# Designing a minibinder against an SMI1-KNR4 cell-wall protein

The target is an SMI1-KNR4 cell-wall protein from Burkholderiales, and the sequence used may be a single domain of it.

Target sequence: MPSIRDLAEKHPELLRGDRKETEDRLSAVEKALDVRLPPDVRWLLLECGYGAVHAVSNIQQSIDDTFRFRASAGLDPRYVVLDDKGDAGVVLLDTSDESGPVVWADWRSAGLLHTGTGDSELFKSFSAWVEDRILDLGDE

The starting design is a helical minibinder of 76 residues: MSREEFVRLFYELVELLRQGAEAESPEERDRVFQEFKQKQRIFMDKVDLFGDEFDIIRDYIMEKGAEFRADYERHQ

Predicted complex (target, then binder):
């Protein structure tokens, strides 16, 4: 399984954007959400920013979406919303595992992930999620 | 107020924002708005007890609260 760094070296035009986050900003996000961002997520945002792949939509949007899902949909506090795709689902980062697994679930299932019932797709690490997004973009 | 109680108050405010946006009657909208105002006052009085830890959620509540008030006043 390639690392996030390997993916960024192989696909710089897809992963490297023109805006990167700062350590101070990410630390403030971690405080607001009461999570620790997995290392590969942190590395991508600090070193690559927001590329064409949209593995993370936008950190401010992620914060706002996480607040809403925690308040109204029963989202477990370990999860951070990476991308709310509406009817196409919600993409959730599991921050309790350092590999940063990602769950793509129906929005109604976001509060039910602990039960194992509902439609979802699991990416066993953040780098697996990013690789999937690269492949999806290449198929366009 | 404990840190945990403060965080719970924050998420109560976020839920009230949803209820206000989805309210189906003027009576429900008014009740939700009045509860939001009460809890927002408590929230703003307490947020600085935690230093700058909750600056992001303070800013969120200020912004979304202003939007809620503007929407409420448009429906008066």
């Amino acid at each position: 399984m390639p690392s996030i760094r390997d993916l960024a070296e192989k696909h710089p035009e897809l992963l490297r954007g023109d805006r990167k986050e700062t350590e101070d900003r990410l630390s403030a996000v971690e405080k607001a959400l009461d999570v620790r961002l997995p290392p590969d997520v942190r590395w991508l945002l600090l070193e690559c920013g927001y590329g064409a792949v949209h593995a993370v939509s936008n950190i401010q949007q992620s914060i706002d979406d996480t607040f809403r899902f925690r308040a109204s949909a029963g989202l477990d506090p370990r999860y951070v919303v990476l991308d709310d795709k509406g009817d196409a689902g919600v993409v959730l980062l599991d921050t309790s595992d350092e590999s940063g697994p990602v769950v793509w679930a129906d929005w109604r299932s976001a509060g039910l992930l602990h039960t194992g019932t509902g439609d979802s797709e699991l990416f066993k690490s953040f780098s697996a999620w990013v690789e999937d997004r690269i492949l999806d973009l290449g198929d366009e | 107020m404990s840190r945990e109680e403060f965080v719970r108050l924050f998420y109560e405010l976020v839920e009230l924002l949803r209820q206000g946006a989805e309210a189906e009657s003027p009576e429900e909208r008014d009740r939700v708005f009045q509860e939001f105002k009460q809890k927002q006052r408590i929230f703003m009085d307490k947020v600085d007890l935690f230093g700058d830890e909750f600056d992001i959620i303070r800013d969120y509540i200020m912004e979304k609260g202003a939007e809620f008030r503007a929407d409420y006043e448009r429906h008066q």

The site is mostly helical. One stretch of the target presents A28, V29, K31 and A32, with D34 in the adjoining loop, and another presents I63, D64, F67, R68, R70, A71 and S72. At the start, F10, Y11, V14 and E15 on the binder's helix 1 face the region from F67 to S72. On its helix 3, I56 lies against the target's A28, V29, A32 and I63, while I57 and Y60 meet F67 and Y60 also reaches D64.

All structures and binding changes here come from a model's assessment of each variant's interface, not from measurement. Each step makes replacements in the binder and compares the variant with the reference, the best design up to that point.

## Step 1: Y11R+E15R+E53D

Y11R+E15R+E53D is predicted to be severely damaging. In the reference, Y11 rests against the target's F67, R70 and A71 and hydrogen-bonds to R70. E15 hydrogen-bonds to the target's S72, and E53 on helix 3 only grazes its K31. The variant cannot be placed reliably on the target. Losing a ring and adding positive charges near R70 may be responsible, though the replacements are not separated here.

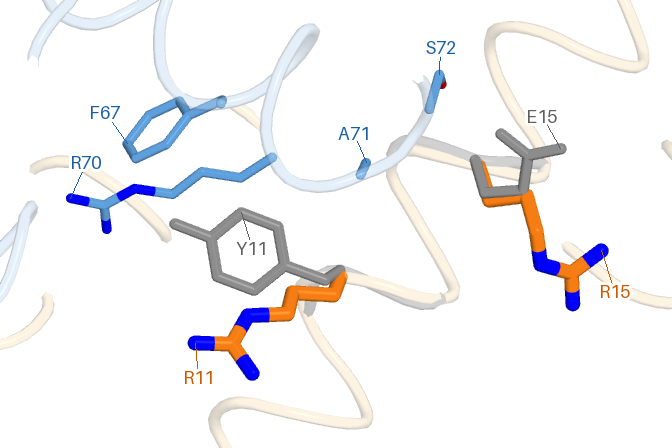
Y11R and E15R laid onto the earlier design's pose near F67, R70, A71 and S72, with old side chains gray, new ones orange and target residues blue. Only one of the repeated predictions is pictured each time, with dashes for its possible hydrogen bonds; the text goes by what most predictions agree on, which may be fewer bonds.

## Step 2: F10Y+R18I

The pair F10Y+R18I is also predicted to be very damaging. Both sit on helix 1, where F10 contacts the target's F67 and R18 brushes its S72, and no dependable binding mode remains. Tyrosine brings a hydroxyl to a nonpolar contact, and isolecine cannot match arginine's polar reach. Either could matter.

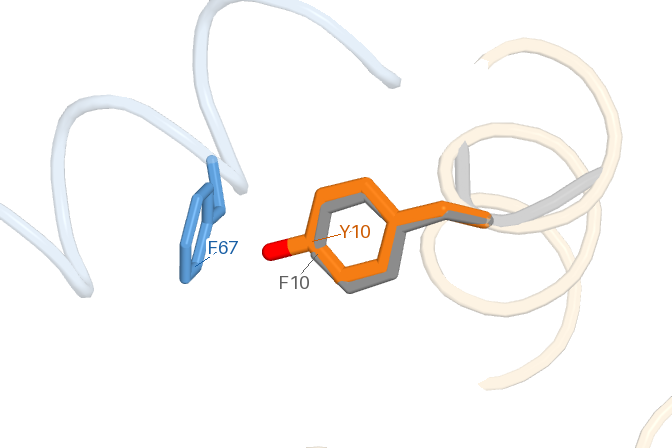
F10Y beside the target's F67, superimposed on the earlier design's pose.

## Step 3: V7K

V7K is predicted to be advantageous. V7, early in helix 1, has no lasting contact with the target, whereas K7 forms a salt bridge with the target's loop residue D34. Lysine's length and positive charge apparently let it reach a partner that valine cannot use. This variant becomes the reference.

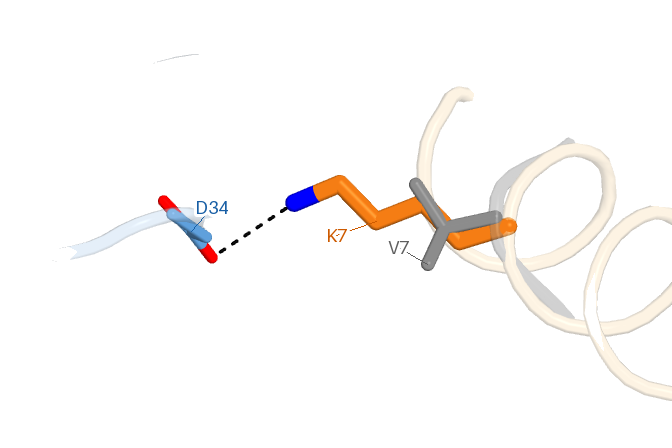
V7K with the target's D34.

## Step 4: Y11E+E15T

Together, Y11E+E15T are predicted to be highly damaging. The model no longer settles on a complex, so the contacts of Y11 with the target's F67, R70 and A71, and of E15 with S72, have no clear successors. Glutamate could in principle pair with R70 but lacks a ring's packing surface, and threonine may be too short to reach S72.

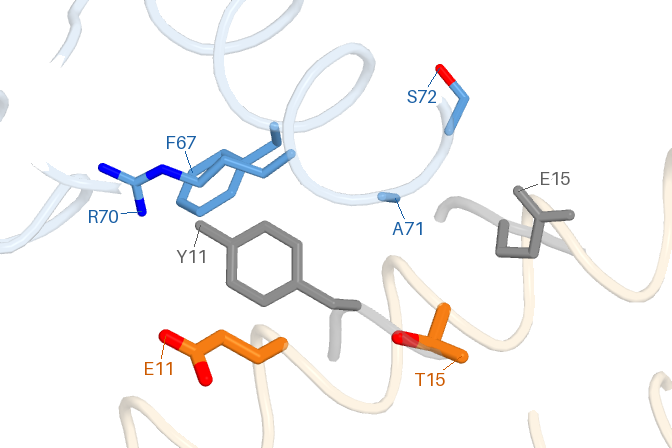
Y11E and E15T with the target's F67, R70, A71 and S72.

## Step 5: V14E

On its own, V14E is predicted to be severely damaging. V14 on helix 1 nestles against the target's F67 and A71, and with glutamate there the binder's placement becomes uncertain. A likely reason is that a carboxylate pressed against these nonpolar side chains gives up water without gaining a polar partner.

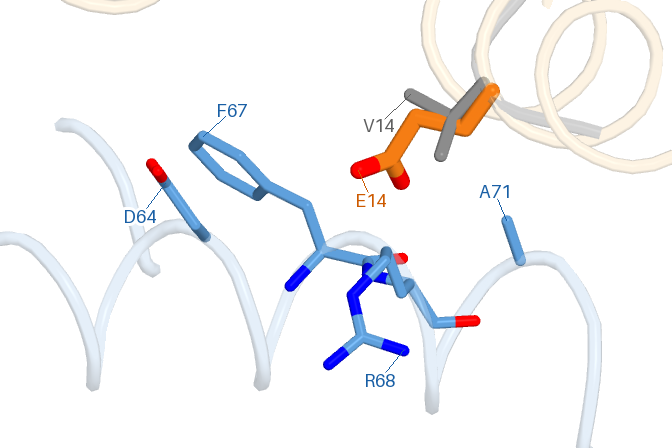
V14E laid onto the earlier design's pose, with the target's D64, F67, R68 and A71.

## Step 6: I56L

I56L, a conservative replacement on helix 3, is predicted to be strongly damaging. In the reference, I56 sits against the target's A28, V29 and A32. L56 keeps those contacts and adds I63, so the contacts do not explain the result. Leucine branches one carbon farther from the backbone than isoleucine, and that shape may fit this patch less well.

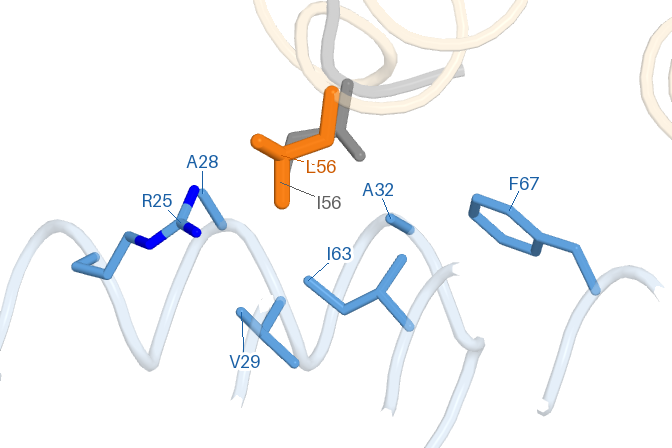
I56L among the target's R25, A28, V29, A32, I63 and F67.

## Step 7: K7Y

K7Y is predicted to be tolerated, leaving the design about level with the reference. The salt bridge to the target's D34 is lost, but Y7 lies against D34 and hydrogen-bonds to the backbone of the target's K31. These contacts seem to compensate, suggesting that position 7 benefits from reach and a polar tip, with or without a charge. The reference keeps K7.

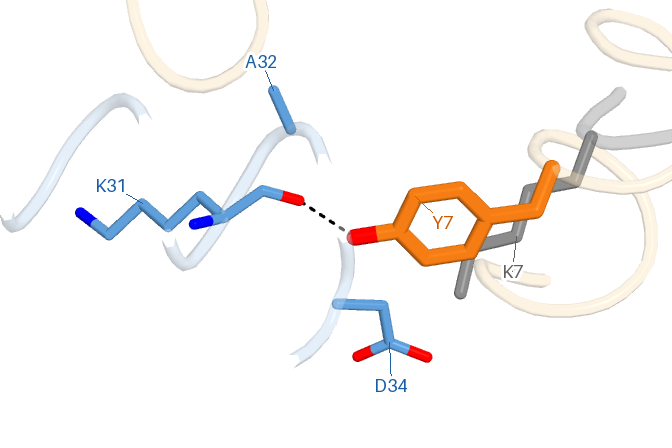
K7Y beside the target's K31, A32 and D34.

## Step 8: E15L

The single replacement E15L is predicted to be very damaging. Leucine cannot make E15's hydrogen bond to the target's S72, and the variant has no well-defined position on the target. With nothing else changed, this points to a need for a polar, perhaps specifically acidic, side chain at position 15.

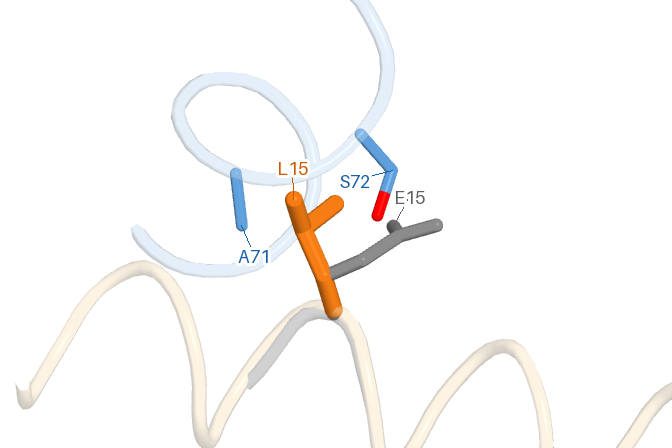
E15L superimposed on the earlier design's pose near the target's A71 and S72.

## Step 9: R18K+E53D+I57V

R18K+E53D+I57V is predicted to be heavily damaging. In the reference, R18 and E53 only skim the target's S72 and K31, respectively, while I57 on helix 3 leans on F67. The variant yields no trustworthy complex. Each replacement keeps its chemical class but shortens the side chain, so lost reach is a plausible cause, though it cannot be assigned to one position.

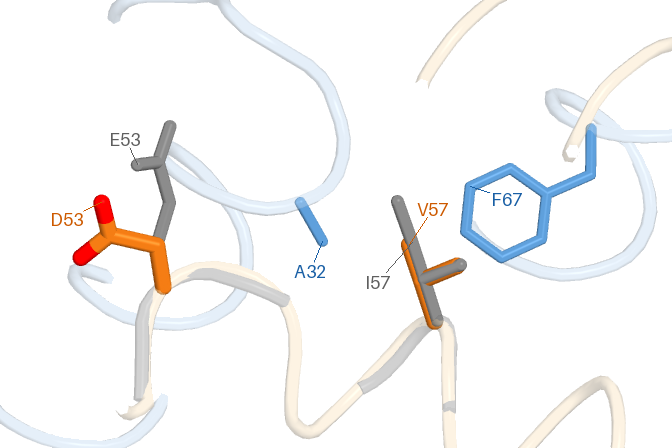
I57V and E53D laid onto the earlier design's pose, with the target's A32 and F67.

## Step 10: Y11F+E15I+K64E

The combination Y11F+E15I+K64E is predicted to be severely damaging, and no reliable arrangement emerges. F11 lacks the hydroxyl available to Y11 for bonding with the target's R70, and I15 has no polar group for S72. On helix 3, the binder's K64 lies just within reach of the target's D64, which a glutamate could repel. Given step 8, a nonpolar residue at position 15 might be enough to account for the loss.

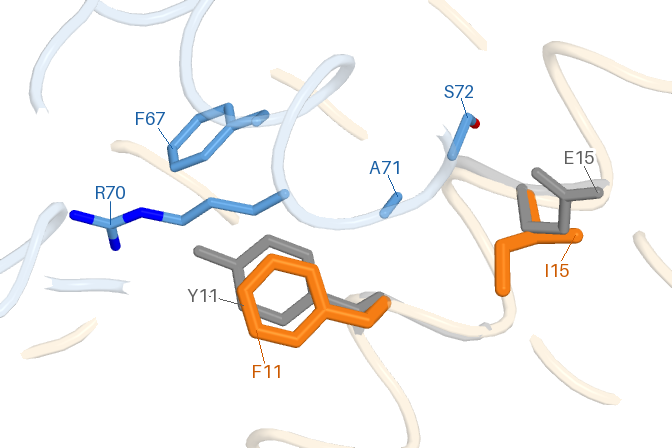
Y11F and E15I superimposed on the earlier design's pose, with the target's F67, R70, A71 and S72.

## Step 11: E15D+R58K

E15D+R58K is predicted to be advantageous. D15 keeps the hydrogen bond that E15 makes to the target's S72, while position 58 on helix 3 has no persistent target contact as either arginine or lysine. The shorter acid may hold the bond with less flexibility to lose, but the contacts are unchanged and neither replacement is tested alone. Both enter the reference.

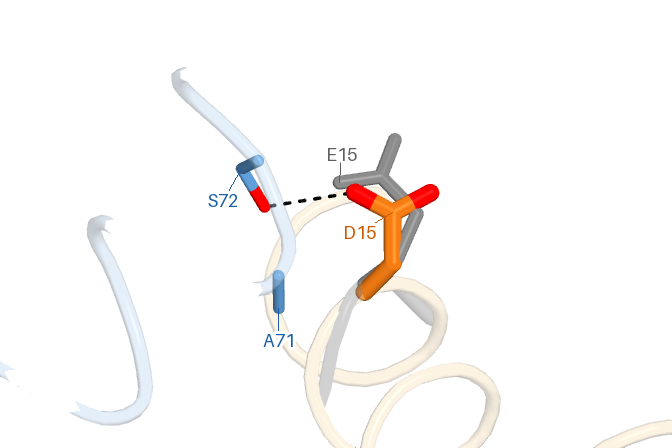
E15D with the target's A71 and S72.

## Step 12: F10V+V14Y

For F10V+V14Y, the effect is predicted to be highly damaging. F10 and V14 lie one turn apart on helix 1, both against the target's F67, with V14 also on A71. Exchanging the large and small side chains leaves the binding mode unresolved. Valine may leave a gap at position 10, and tyrosine may crowd position 14.

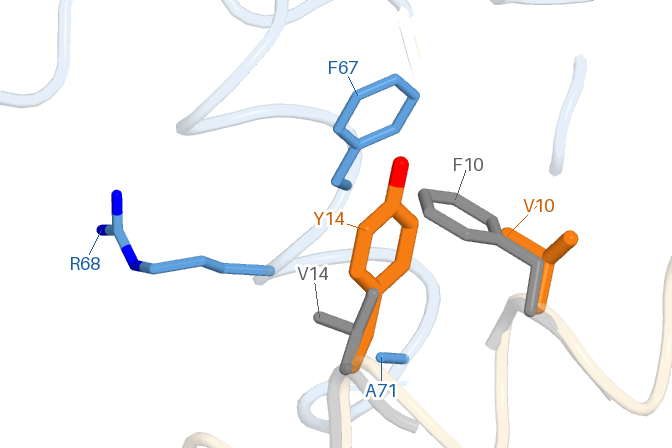
V14Y and F10V laid onto the earlier design's pose near the target's F67, R68 and A71.

## Step 13: F10Y+V14I

F10Y+V14I is likewise predicted to be very damaging. It adds only a hydroxyl and a methylene to the side chains that meet the target's F67 and A71, yet the model cannot place the binder with assurance. There may be little spare room here. F10Y is shared with step 2, which casts suspicion on the hydroxyl without isolating it.

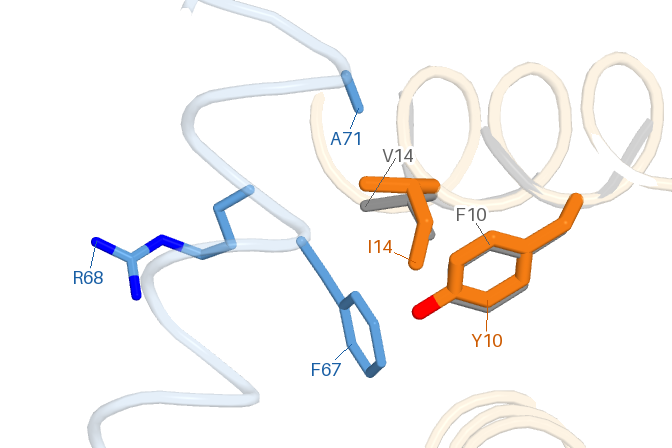
V14I and F10Y superimposed on the earlier design's pose, with the target's F67, R68 and A71.

## Step 14: Q19R+K37L+I57M

Q19R+K37L+I57M is predicted to be advantageous. Position 19 on helix 1 and position 37 on helix 2 make no stable target contact before or after, and M57 takes over I57's contact with the target's F67. Elsewhere, the binder's V14 trades F67 for R68 while keeping A71, and its E53 now rests against the target's K31.

Flexible methionine may let the helices settle a little differently, although the other replacements could act through the binder's own fold. All three are carried into the reference.

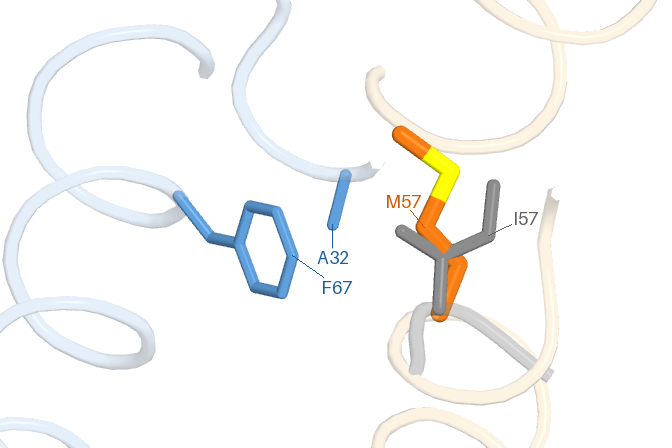
I57M with the target's A32 and F67.

## Step 15: Y11R

Made alone, Y11R is predicted to be severely damaging. Y11 still lies on the target's F67, R70 and A71 and hydrogen-bonds to R70, whereas the arginine variant has no convincing placement. Arginine probably packs less well here and brings a like charge close to R70. This replacement could by itself account for step 1.

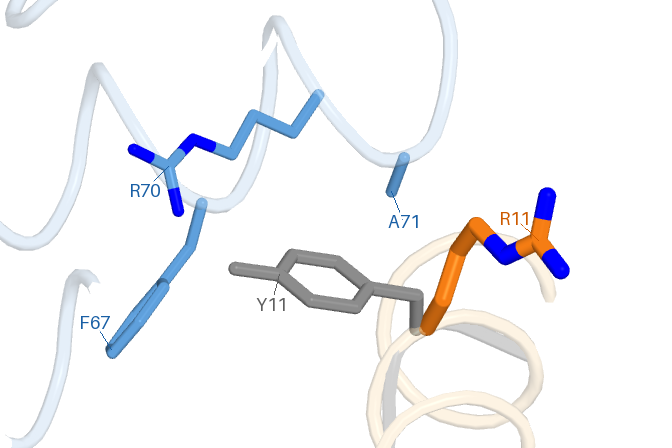
Y11R laid onto the earlier design's pose beside the target's F67, R70 and A71.

## Step 16: Y11F+M57E

Y11F+M57E is predicted to be strongly damaging, with the complex left ill-defined. Phenylalanine keeps a ring at position 11 but has no hydroxyl for the target's R70. Glutamate puts a charge where M57 offers a nonpolar surface to the target's F67. Both are plausible liabilities, and their shares are unknown.

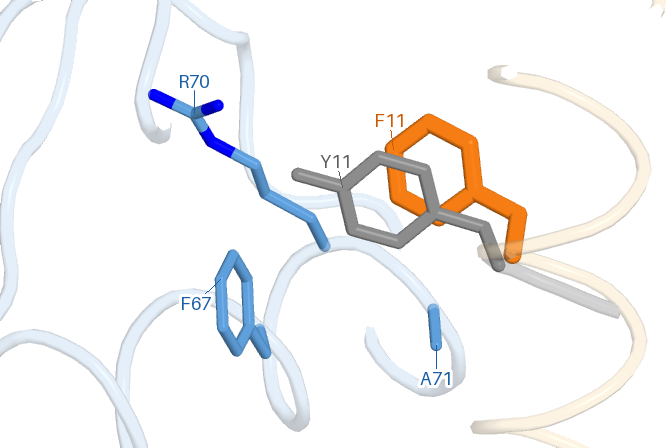
Y11F superimposed on the earlier design's pose, with the target's F67, R70 and A71.

## Step 17: Y11F+V14A

The pair Y11F+V14A is predicted to be very damaging and gives no dependable binding mode. Besides removing the hydroxyl near the target's R70, it trims the side chain with which V14 meets R68 and A71. Every variant containing Y11F fares badly, but each has another interface replacement, so the hydroxyl's importance remains an inference.

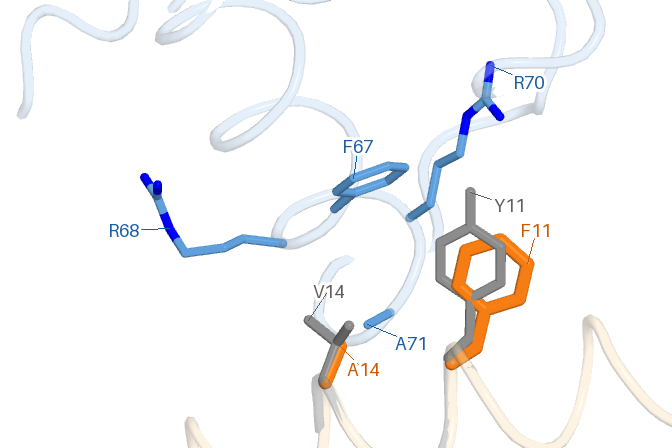
Y11F and V14A laid onto the earlier design's pose near the target's F67, R68, R70 and A71.

## The final design

The best design overall is the reference from step 14: MSREEFKRLFYELVDLLRRGAEAESPEERDRVFQEFLQKQRIFMDKVDLFGDEFDIMKDYIMEKGAEFRADYERHQ

It carries V7K+E15D+Q19R+K37L+I57M+R58K and is predicted to bind far better than the starting design, with a confidently modelled interface. In that model, the binder's R18 joins D15 in hydrogen-bonding to the target's S72, and I56 contacts I63 and F67 as well as A28, V29 and A32.

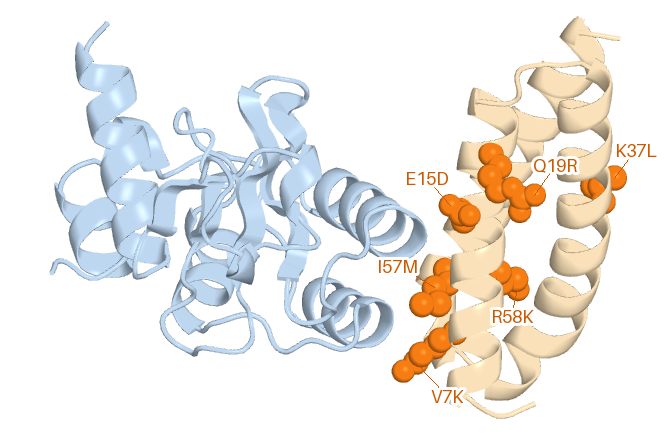
The whole final complex, with the target pale blue, the binder pale orange and the side chains that differ from the start as orange spheres.

## What the target wants from a binder

The predictions favor a close-fitting aromatic and nonpolar surface around the target's F67, supplied by the binder's F10, Y11, I56, M57 and Y60. Tyrosine at position 11 both packs and hydrogen-bonds to R70. Position 14 suits a compact nonpolar valine against A71, and position 56 prefers isoleucine to leucine against A28, V29 and A32. The case for F10 and M57 rests on combined replacements, and Y60 is never varied.

Around this core, the predictions favor an acid at binder position 15 for the target's S72, aspartate in the best design, and a long side chain with a polar tip at position 7, either lysine or tyrosine, for the region around D34.

The clearest things to avoid are arginine at 11, glutamate at 14, and leucine at 15 or 56, each predicted to be very damaging alone. Resizing positions 10 and 14, dropping the hydroxyl at 11, or shortening or charging position 57 also looks risky, though the evidence comes only from combinations.